Side-chain edits in a minibinder against integration host factor subunit beta

The target was the beta subunit of integration host factor, a DNA-bending protein from Pseudomonadota. Its site spanned helices and strands, mixing aliphatic and aromatic side chains with several arginines and histidines. The binder was a helical miniprotein of 89 residues.

Target sequence: MTKSELIQSLVASQPQLDQRDVELAVKGLLERMSNALQAGERIEVRGFGSFCLHHRPARLGRNPKTGMSVQVPDRRVPHFKPGKELRERVDQ

Starting binder sequence: MSVEEKIEEAKESILEKIEAMKEALEGGNIKGLIRLVLEVTDIVDEDEDVEDAFSEANRVLVWALAIAKSNPEQARKIIDVAEKMVEEQ

In silico complex, binder last:
Amino acid sequence: MTKSELIQSLVASQPQLDQRDVELAVKGLLERMSNALQAGERIEVRGFGSFCLHHRPARLGRNPKTGMSVQVPDRRVPHFKPGKELRERVDQ
Amino acid sequence: MSVEEKIEEAKESILEKIEAMKEALEGGNIKGLIRLVLEVTDIVDEDEDVEDAFSEANRVLVWALAIAKSNPEQARKIIDVAEKMVEEQ
Repeated sequence: MTKSELIQSLVASQPQLDQRDVELAVKGLLERMSNALQAGERIEVRGFGSFCLHHRPARLGRNPKTGMSVQVPDRRVPHFKPGKELRERVDQ
Repeated sequence: MSVEEKIEEAKESILEKIEAMKEALEGGNIKGLIRLVLEVTDIVDEDEDVEDAFSEANRVLVWALAIAKSNPEQARKIIDVAEKMVEEQ
């Protein structure tokens, strides 16, 4: 069983939680996803696609409050890649 | 367009799509829900500033989609979390 299948099963099998407990569960899931991706693992969501890290090079950005230039550092961010089958299901 | 204006425009579009997701989920329209989540994914992917602001909420919406058929009540609560994340940007 892949980590993606395990994570997805835990979320789907949880009892009906109130909103506060759902918020905590989502935060924990995001942390586990981030940790797995940074360790070099892929996370697949069966039938939907996968998550991977996207490399974003350093760039000159803008502070939205002041409009001034801000150095944005080199970084890796999680990215959802929709599966080909999922997009085909919608395009019908 | 300024970064702030791009983020605000994307925020409004994403929130409108989240409202439509709630309706699709209530109606059992899973194809519609998939399309809406993919539309948010496309918005997030087109601009690095928009991605920085909304990528985390987009990932939460994908998790809601993954359980929408088997556990729609939990999926709706997860969508509500993503909505709050977007509004706080």

Every structure and every effect on binding came from computational prediction, and none was measured. Each variant was built on the current lead, initially the starting design, and compared with it.

The first edit was W63->F in the binder's third helix, where the tryptophan had touched target I7, Q8, L29, M33, V45 and F51. The binder bearing it was predicted to stick to the target better than the starting design, and it became the current lead. The phenylalanine settled against target L29, L30 and M33. It reached less of the target, so the smaller ring probably gained by fitting this hydrophobic surface more comfortably.

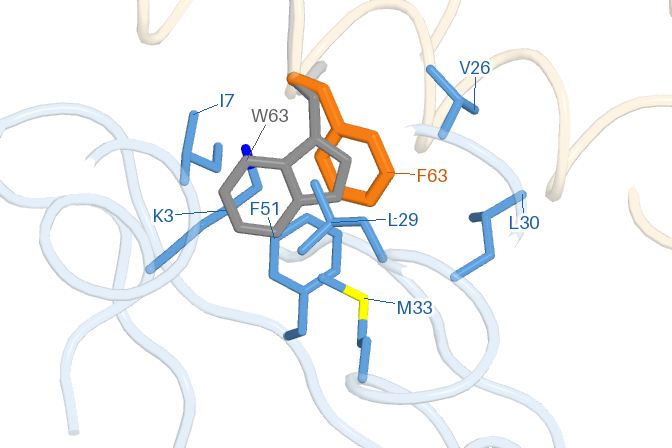
W63->F near target L29, L30, M33 and F51, with the old side chain gray, the new one orange and target residues blue. Dashes in these pictures mark polar contacts in a single prediction; a bond that most other predictions lack is treated as absent in the text.

In the second helix, L38->M replaced a leucine that lay against target P82, L86 and R87. This variant underperformed the current lead in the model. Methionine kept target L86 and R87 but traded P82 for V90. Binder R35 also lost a hydrogen bond to the target's V90 backbone, while binder V3 picked up target R62. The long, flexible chain may have filled this spot less snugly than branched leucine.

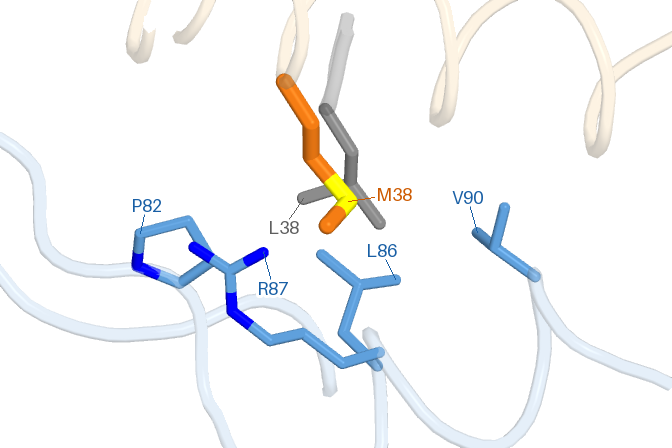
L38->M beside target P82, L86, R87 and V90.

R59->I removed a third-helix arginine that rested on target F51 and P78 and hydrogen-bonded to the P78 backbone. Tighter binding was computed, and the edit was carried forward. Isoleucine gave up the hydrogen bond but still met both residues, adding target L30 and H79. Neighbouring contacts shifted too, with binder V62 moving from target F51 to F48 and binder F63 reaching target L10. A compact hydrocarbon probably suited this largely nonpolar patch better than a charged group.

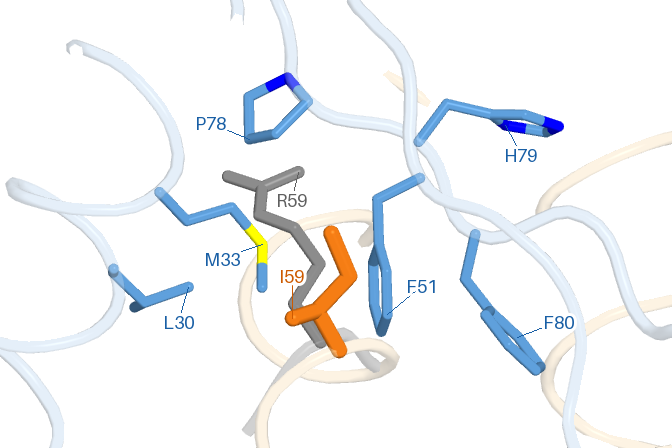
R59->I among target L30, F51, P78 and H79.

The next variant combined D42->W, E48->S and I78->G. Binder D42 had formed a salt bridge with target R87, E48 had leaned on target R56, and I78, in the fourth helix, had covered target V26. This binder was predicted to hold the target far less well than the current lead. The tryptophan found no stable partner, the serine stayed on target R56, and the glycine only grazed target V22. The lost salt bridge, the lost packing and glycine's tendency to loosen a helix could all have contributed.

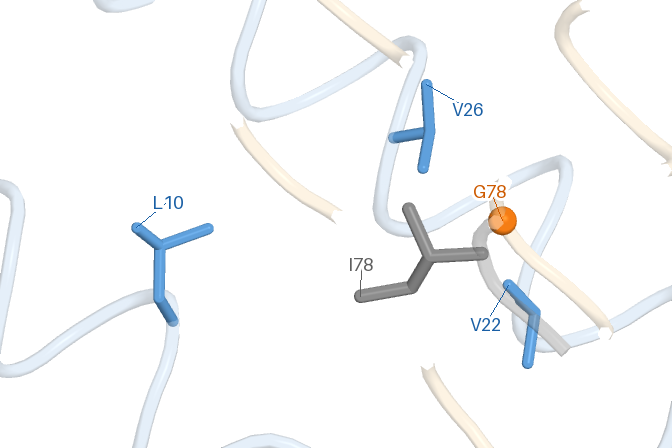
I78->G with target L10, V22 and V26.

E51->V changed a third-helix glutamate that hydrogen-bonded to target H54 and H79 and paired with target R56. In predicted binding the variant matched the current lead, which stayed in place. Valine lay against both histidines, and binder S55 gained a hydrogen bond to target H79. These contacts may have offset the polar ones that were lost.

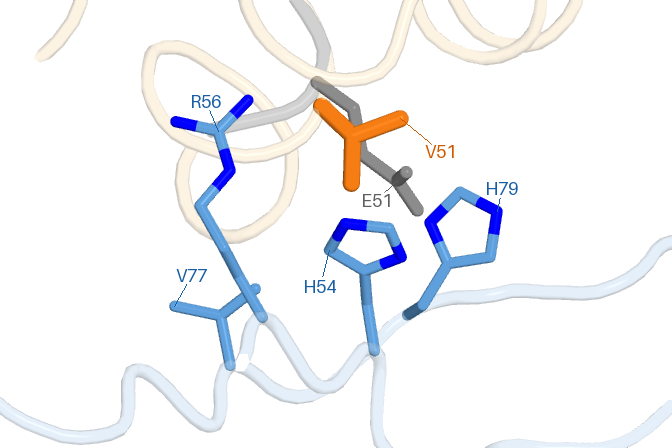
E51->V near target H54, R56 and H79.

K31->T shortened a second-helix lysine that touched target V90 and hydrogen-bonded to the backbone of target Q92. Computed binding was essentially unaltered, and the edit was not kept. Threonine preserved the V90 contact without the hydrogen bond, suggesting that this bond to the very end of the target chain was worth little.

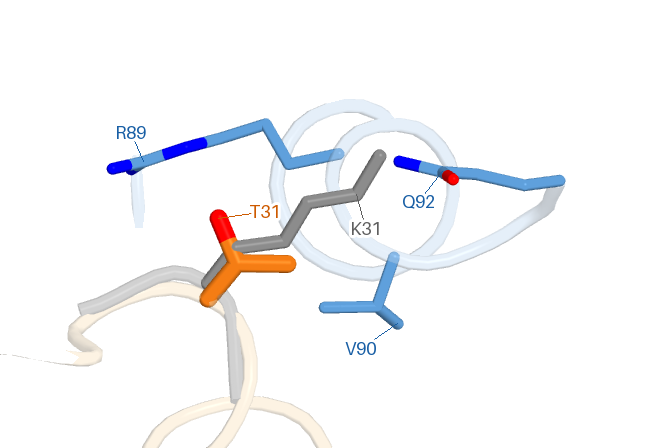
K31->T beside target R89, V90 and Q92.

With D52->L, the third helix exchanged an aspartate that made salt bridges to target R56 and R75. The binder was expected to stick about as well as the current lead, so the aspartate stayed. Leucine simply rested against target R75. Salt bridges must repay the cost of taking charges out of water, which may be why plain packing could stand in for them.

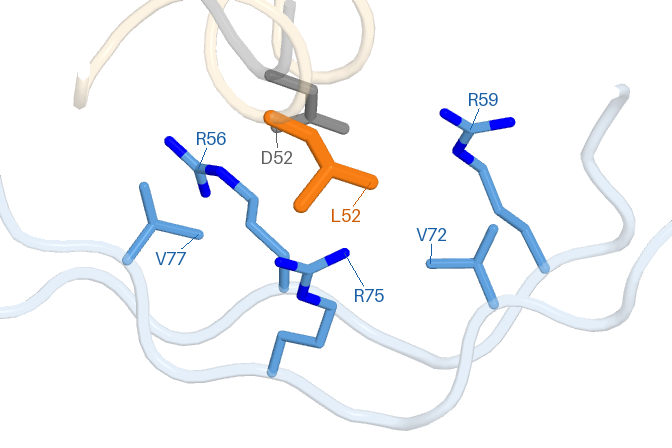
D52->L near target R56, R59 and R75.

L38->V returned to the binder leucine seated on target P82, L86 and R87. The variant fell short of the current lead in predicted binding. Valine reached only target L86. It was still hydrophobic and branched, but apparently too short to span the patch.

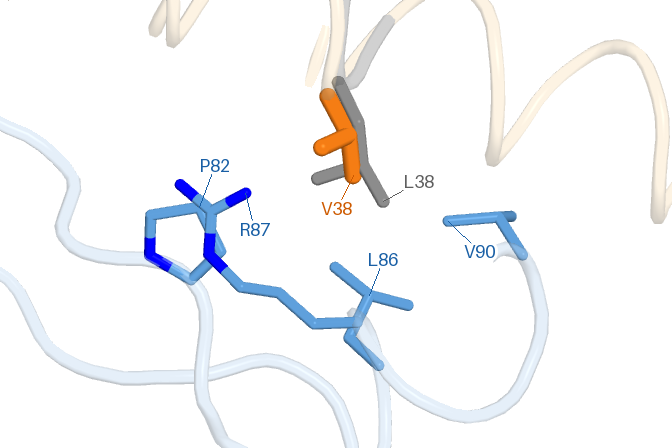
L38->V facing target P82, L86, R87 and V90.

I34->R, E48->K and F63->L were made together. Binder I34 had touched target L86 and V90, E48 had touched target R56, and F63 now sat among target L6, L10, L29, L30 and M33. The calculation gave weaker binding. The arginine kept its predecessor's partners but brought a positive charge close to target R89, the lysine scarcely met target R56, and the leucine lost target L30 and M33. Charge repulsion and thinner packing were both plausible causes, though neither was tested alone.

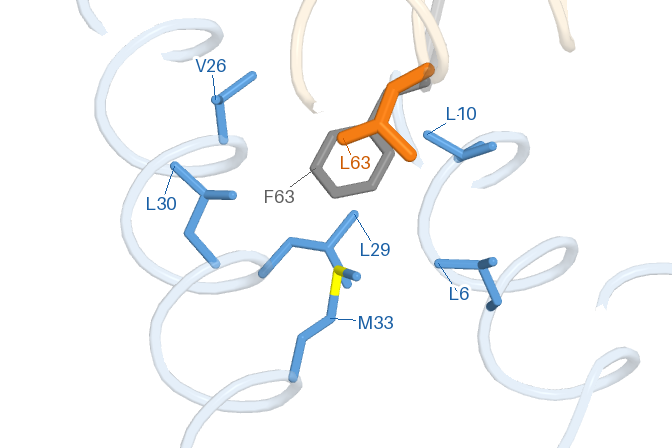
F63->L among target L6, L10, L29, L30 and M33.

Another variant carried T41->A, I59->F and V62->L. Binder T41 had lain on target P82, I59 on target L30, F51, P78 and H79, and V62 on target F48 and F80. It was predicted to stick far worse than the current lead. The binder could not be placed reliably on the target, so there were no new contacts to interpret. Crowding from two enlarged side chains a helical turn apart was a possibility, but only that.

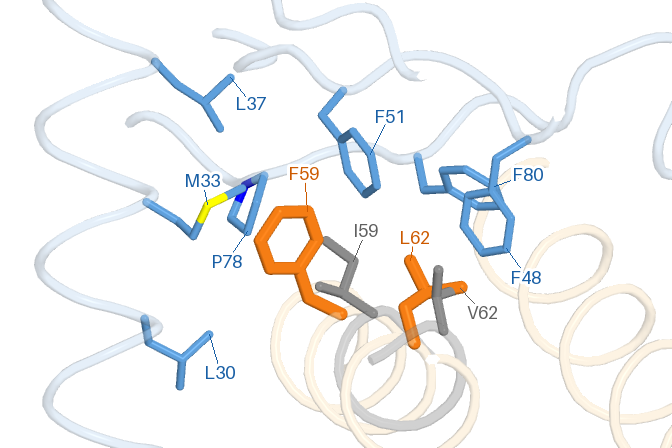
I59->F and V62->L with target L30, F48, F51, P78 and F80.

N71->D altered a residue in the loop between the binder's third and fourth helices, which had no persistent target contact in the current lead. Modelled binding equalled that of the lead, and the edit was dropped. The aspartate also found no steady partner, presumably leaving its charge with little to act on.

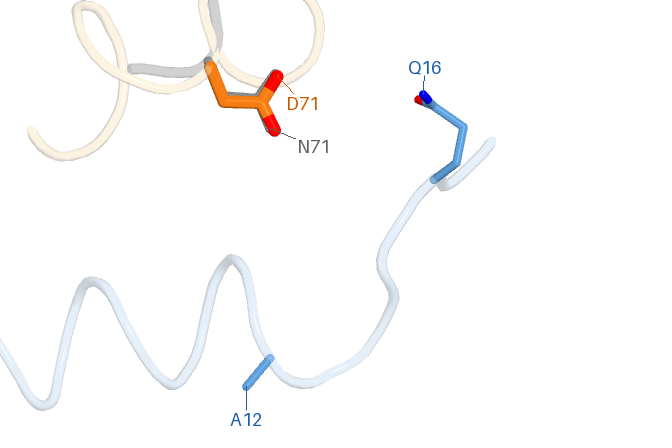
N71->D with target A12 and Q16.

I34->V, L38->G and E56->L came as a set. Binder I34 had contacted target L86 and V90, L38 had spanned target P82, L86 and R87, and E56 had met target P78. Much weaker binding was computed. Valine retained only target L86, glycine just brushed target V90, and the new leucine stayed on target P78. Binder K31, V62 and F63 also lost contacts, despite some gains elsewhere. Stripping hydrophobic bulk from the second helix was the likeliest cause, in keeping with L38->V, though the shares could not be separated.

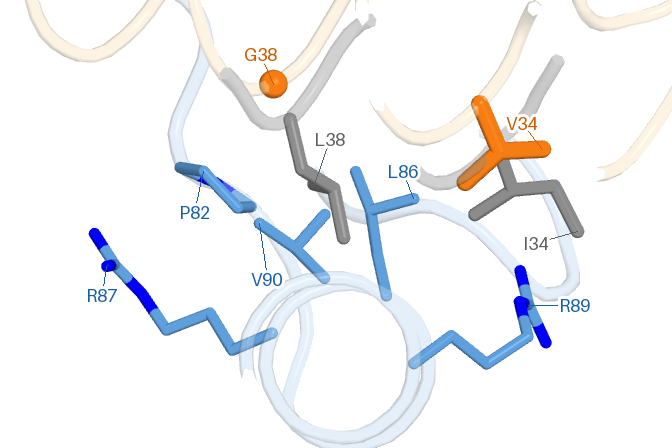
I34->V and L38->G opposite target P82, L86, R87 and V90.

M21->L changed a methionine in the binder's first helix that made no lasting contact with the target. The binder bearing it was predicted to hold on about as well as the current lead, which was retained. Leucine likewise stayed clear of the interface, so this conservative swap probably had little influence there.

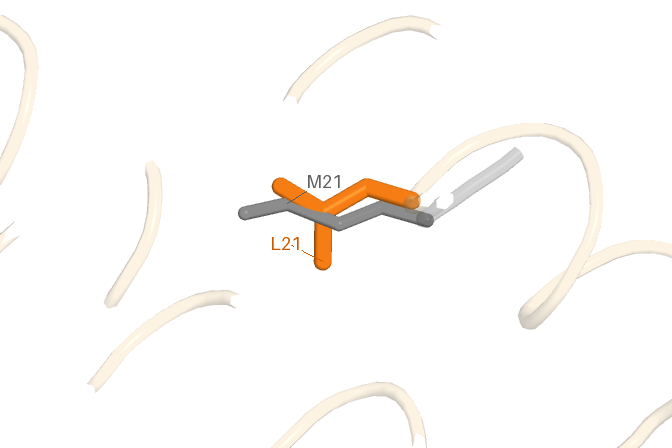
M21->L, with no target residue close enough to be drawn.

V62->M lengthened the third-helix valine that sat against target F48 and F80. In the prediction, this variant bound less well than the current lead. Methionine touched the same rings, so the contacts did not explain the loss. The space may simply have favored a short side chain.

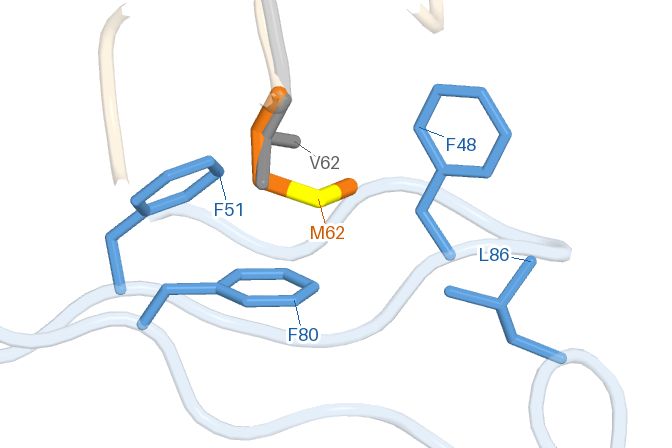
V62->M near target F48, F51, F80 and L86.

K31->P, L38->E and Q74->N were then combined. Binder K31 had engaged target V90 and Q92, L38 had covered target P82, L86 and R87, and Q74, in the fourth helix, had skimmed target Q16, L17 and V22. Computed binding was far weaker. Proline hardly reached target V90, glutamate lost target P82, and asparagine made only glancing contacts with target Q14, P15 and L17. The salt bridge from binder D42 to target R87 also disappeared. Either a proline within a helix or a charge in leucine's hydrophobic seat could have been costly.

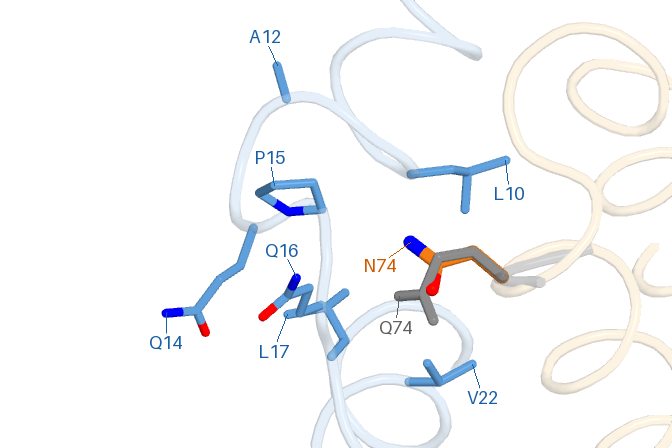
Q74->N near target Q14, P15, Q16, L17 and V22.

S55->D, A66->M and K69->E all lay along the third helix. Binder S55 had hydrogen-bonded to the backbone of target P78, A66 had touched target F48, and K69 had lacked a regular partner. This variant was predicted to outbind the current lead and replaced it. The aspartate formed a salt bridge with target R56 and a hydrogen bond to target H79, the methionine reached target L6 and V45 as well as F48, and the glutamate lightly touched target R89. Better charge pairing and fuller hydrophobic packing may both have helped, but no edit could be credited alone.

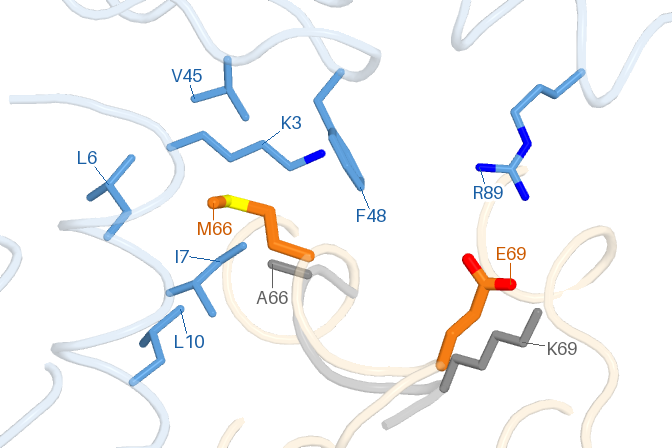
A66->M and K69->E with target L6, V45, F48 and R89.

That variant was the best overall. It carried S55->D, R59->I, W63->F, A66->M and K69->E, and it was predicted to bind far better than the starting design, with a confidently modelled interface.

Final binder sequence: MSVEEKIEEAKESILEKIEAMKEALEGGNIKGLIRLVLEVTDIVDEDEDVEDAFDEANIVLVFALMIAESNPEQARKIIDVAEKMVEEQ

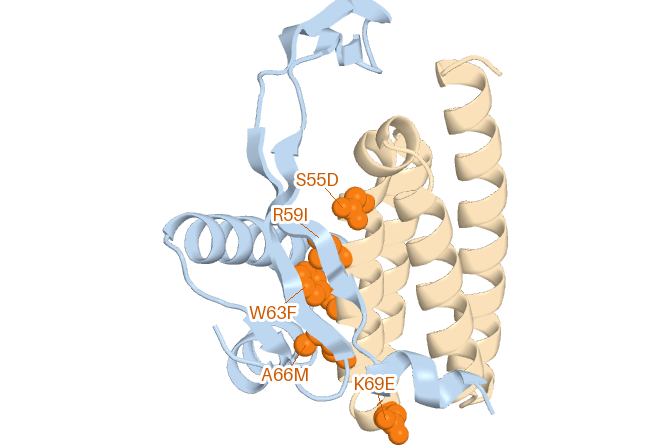
The whole final complex, with the target pale blue, the binder pale orange and side chains that differ from the start as orange spheres.

The predictions favored a closely fitted hydrophobic face on the binder's third helix, with isoleucine at 59 against target L30, F51 and P78, phenylalanine at 63 against target L29, L30 and M33, and a small valine at 62 against target F80. Methionine at 66 extended that face, although its support came only from a combined variant. On the second helix, leucine at 38 did better than either methionine or valine against target P82, L86 and R87. Binder I34 and I78 supplied further packing and seemed worth keeping, but were changed only alongside other residues.

Around this core, the favored design set acidic side chains against the target's arginines, with binder D42 at target R87 and binder E51, D52 and D55 around target R56. Positions 51 and 52 each tolerated a hydrophobic replacement, and mild swaps at 21, 31 and 71 made little difference. The predictions argued against resizing binder L38 or enlarging V62 and, less directly, against glycine or proline in the contacting helices and positive charges beside the target's arginines.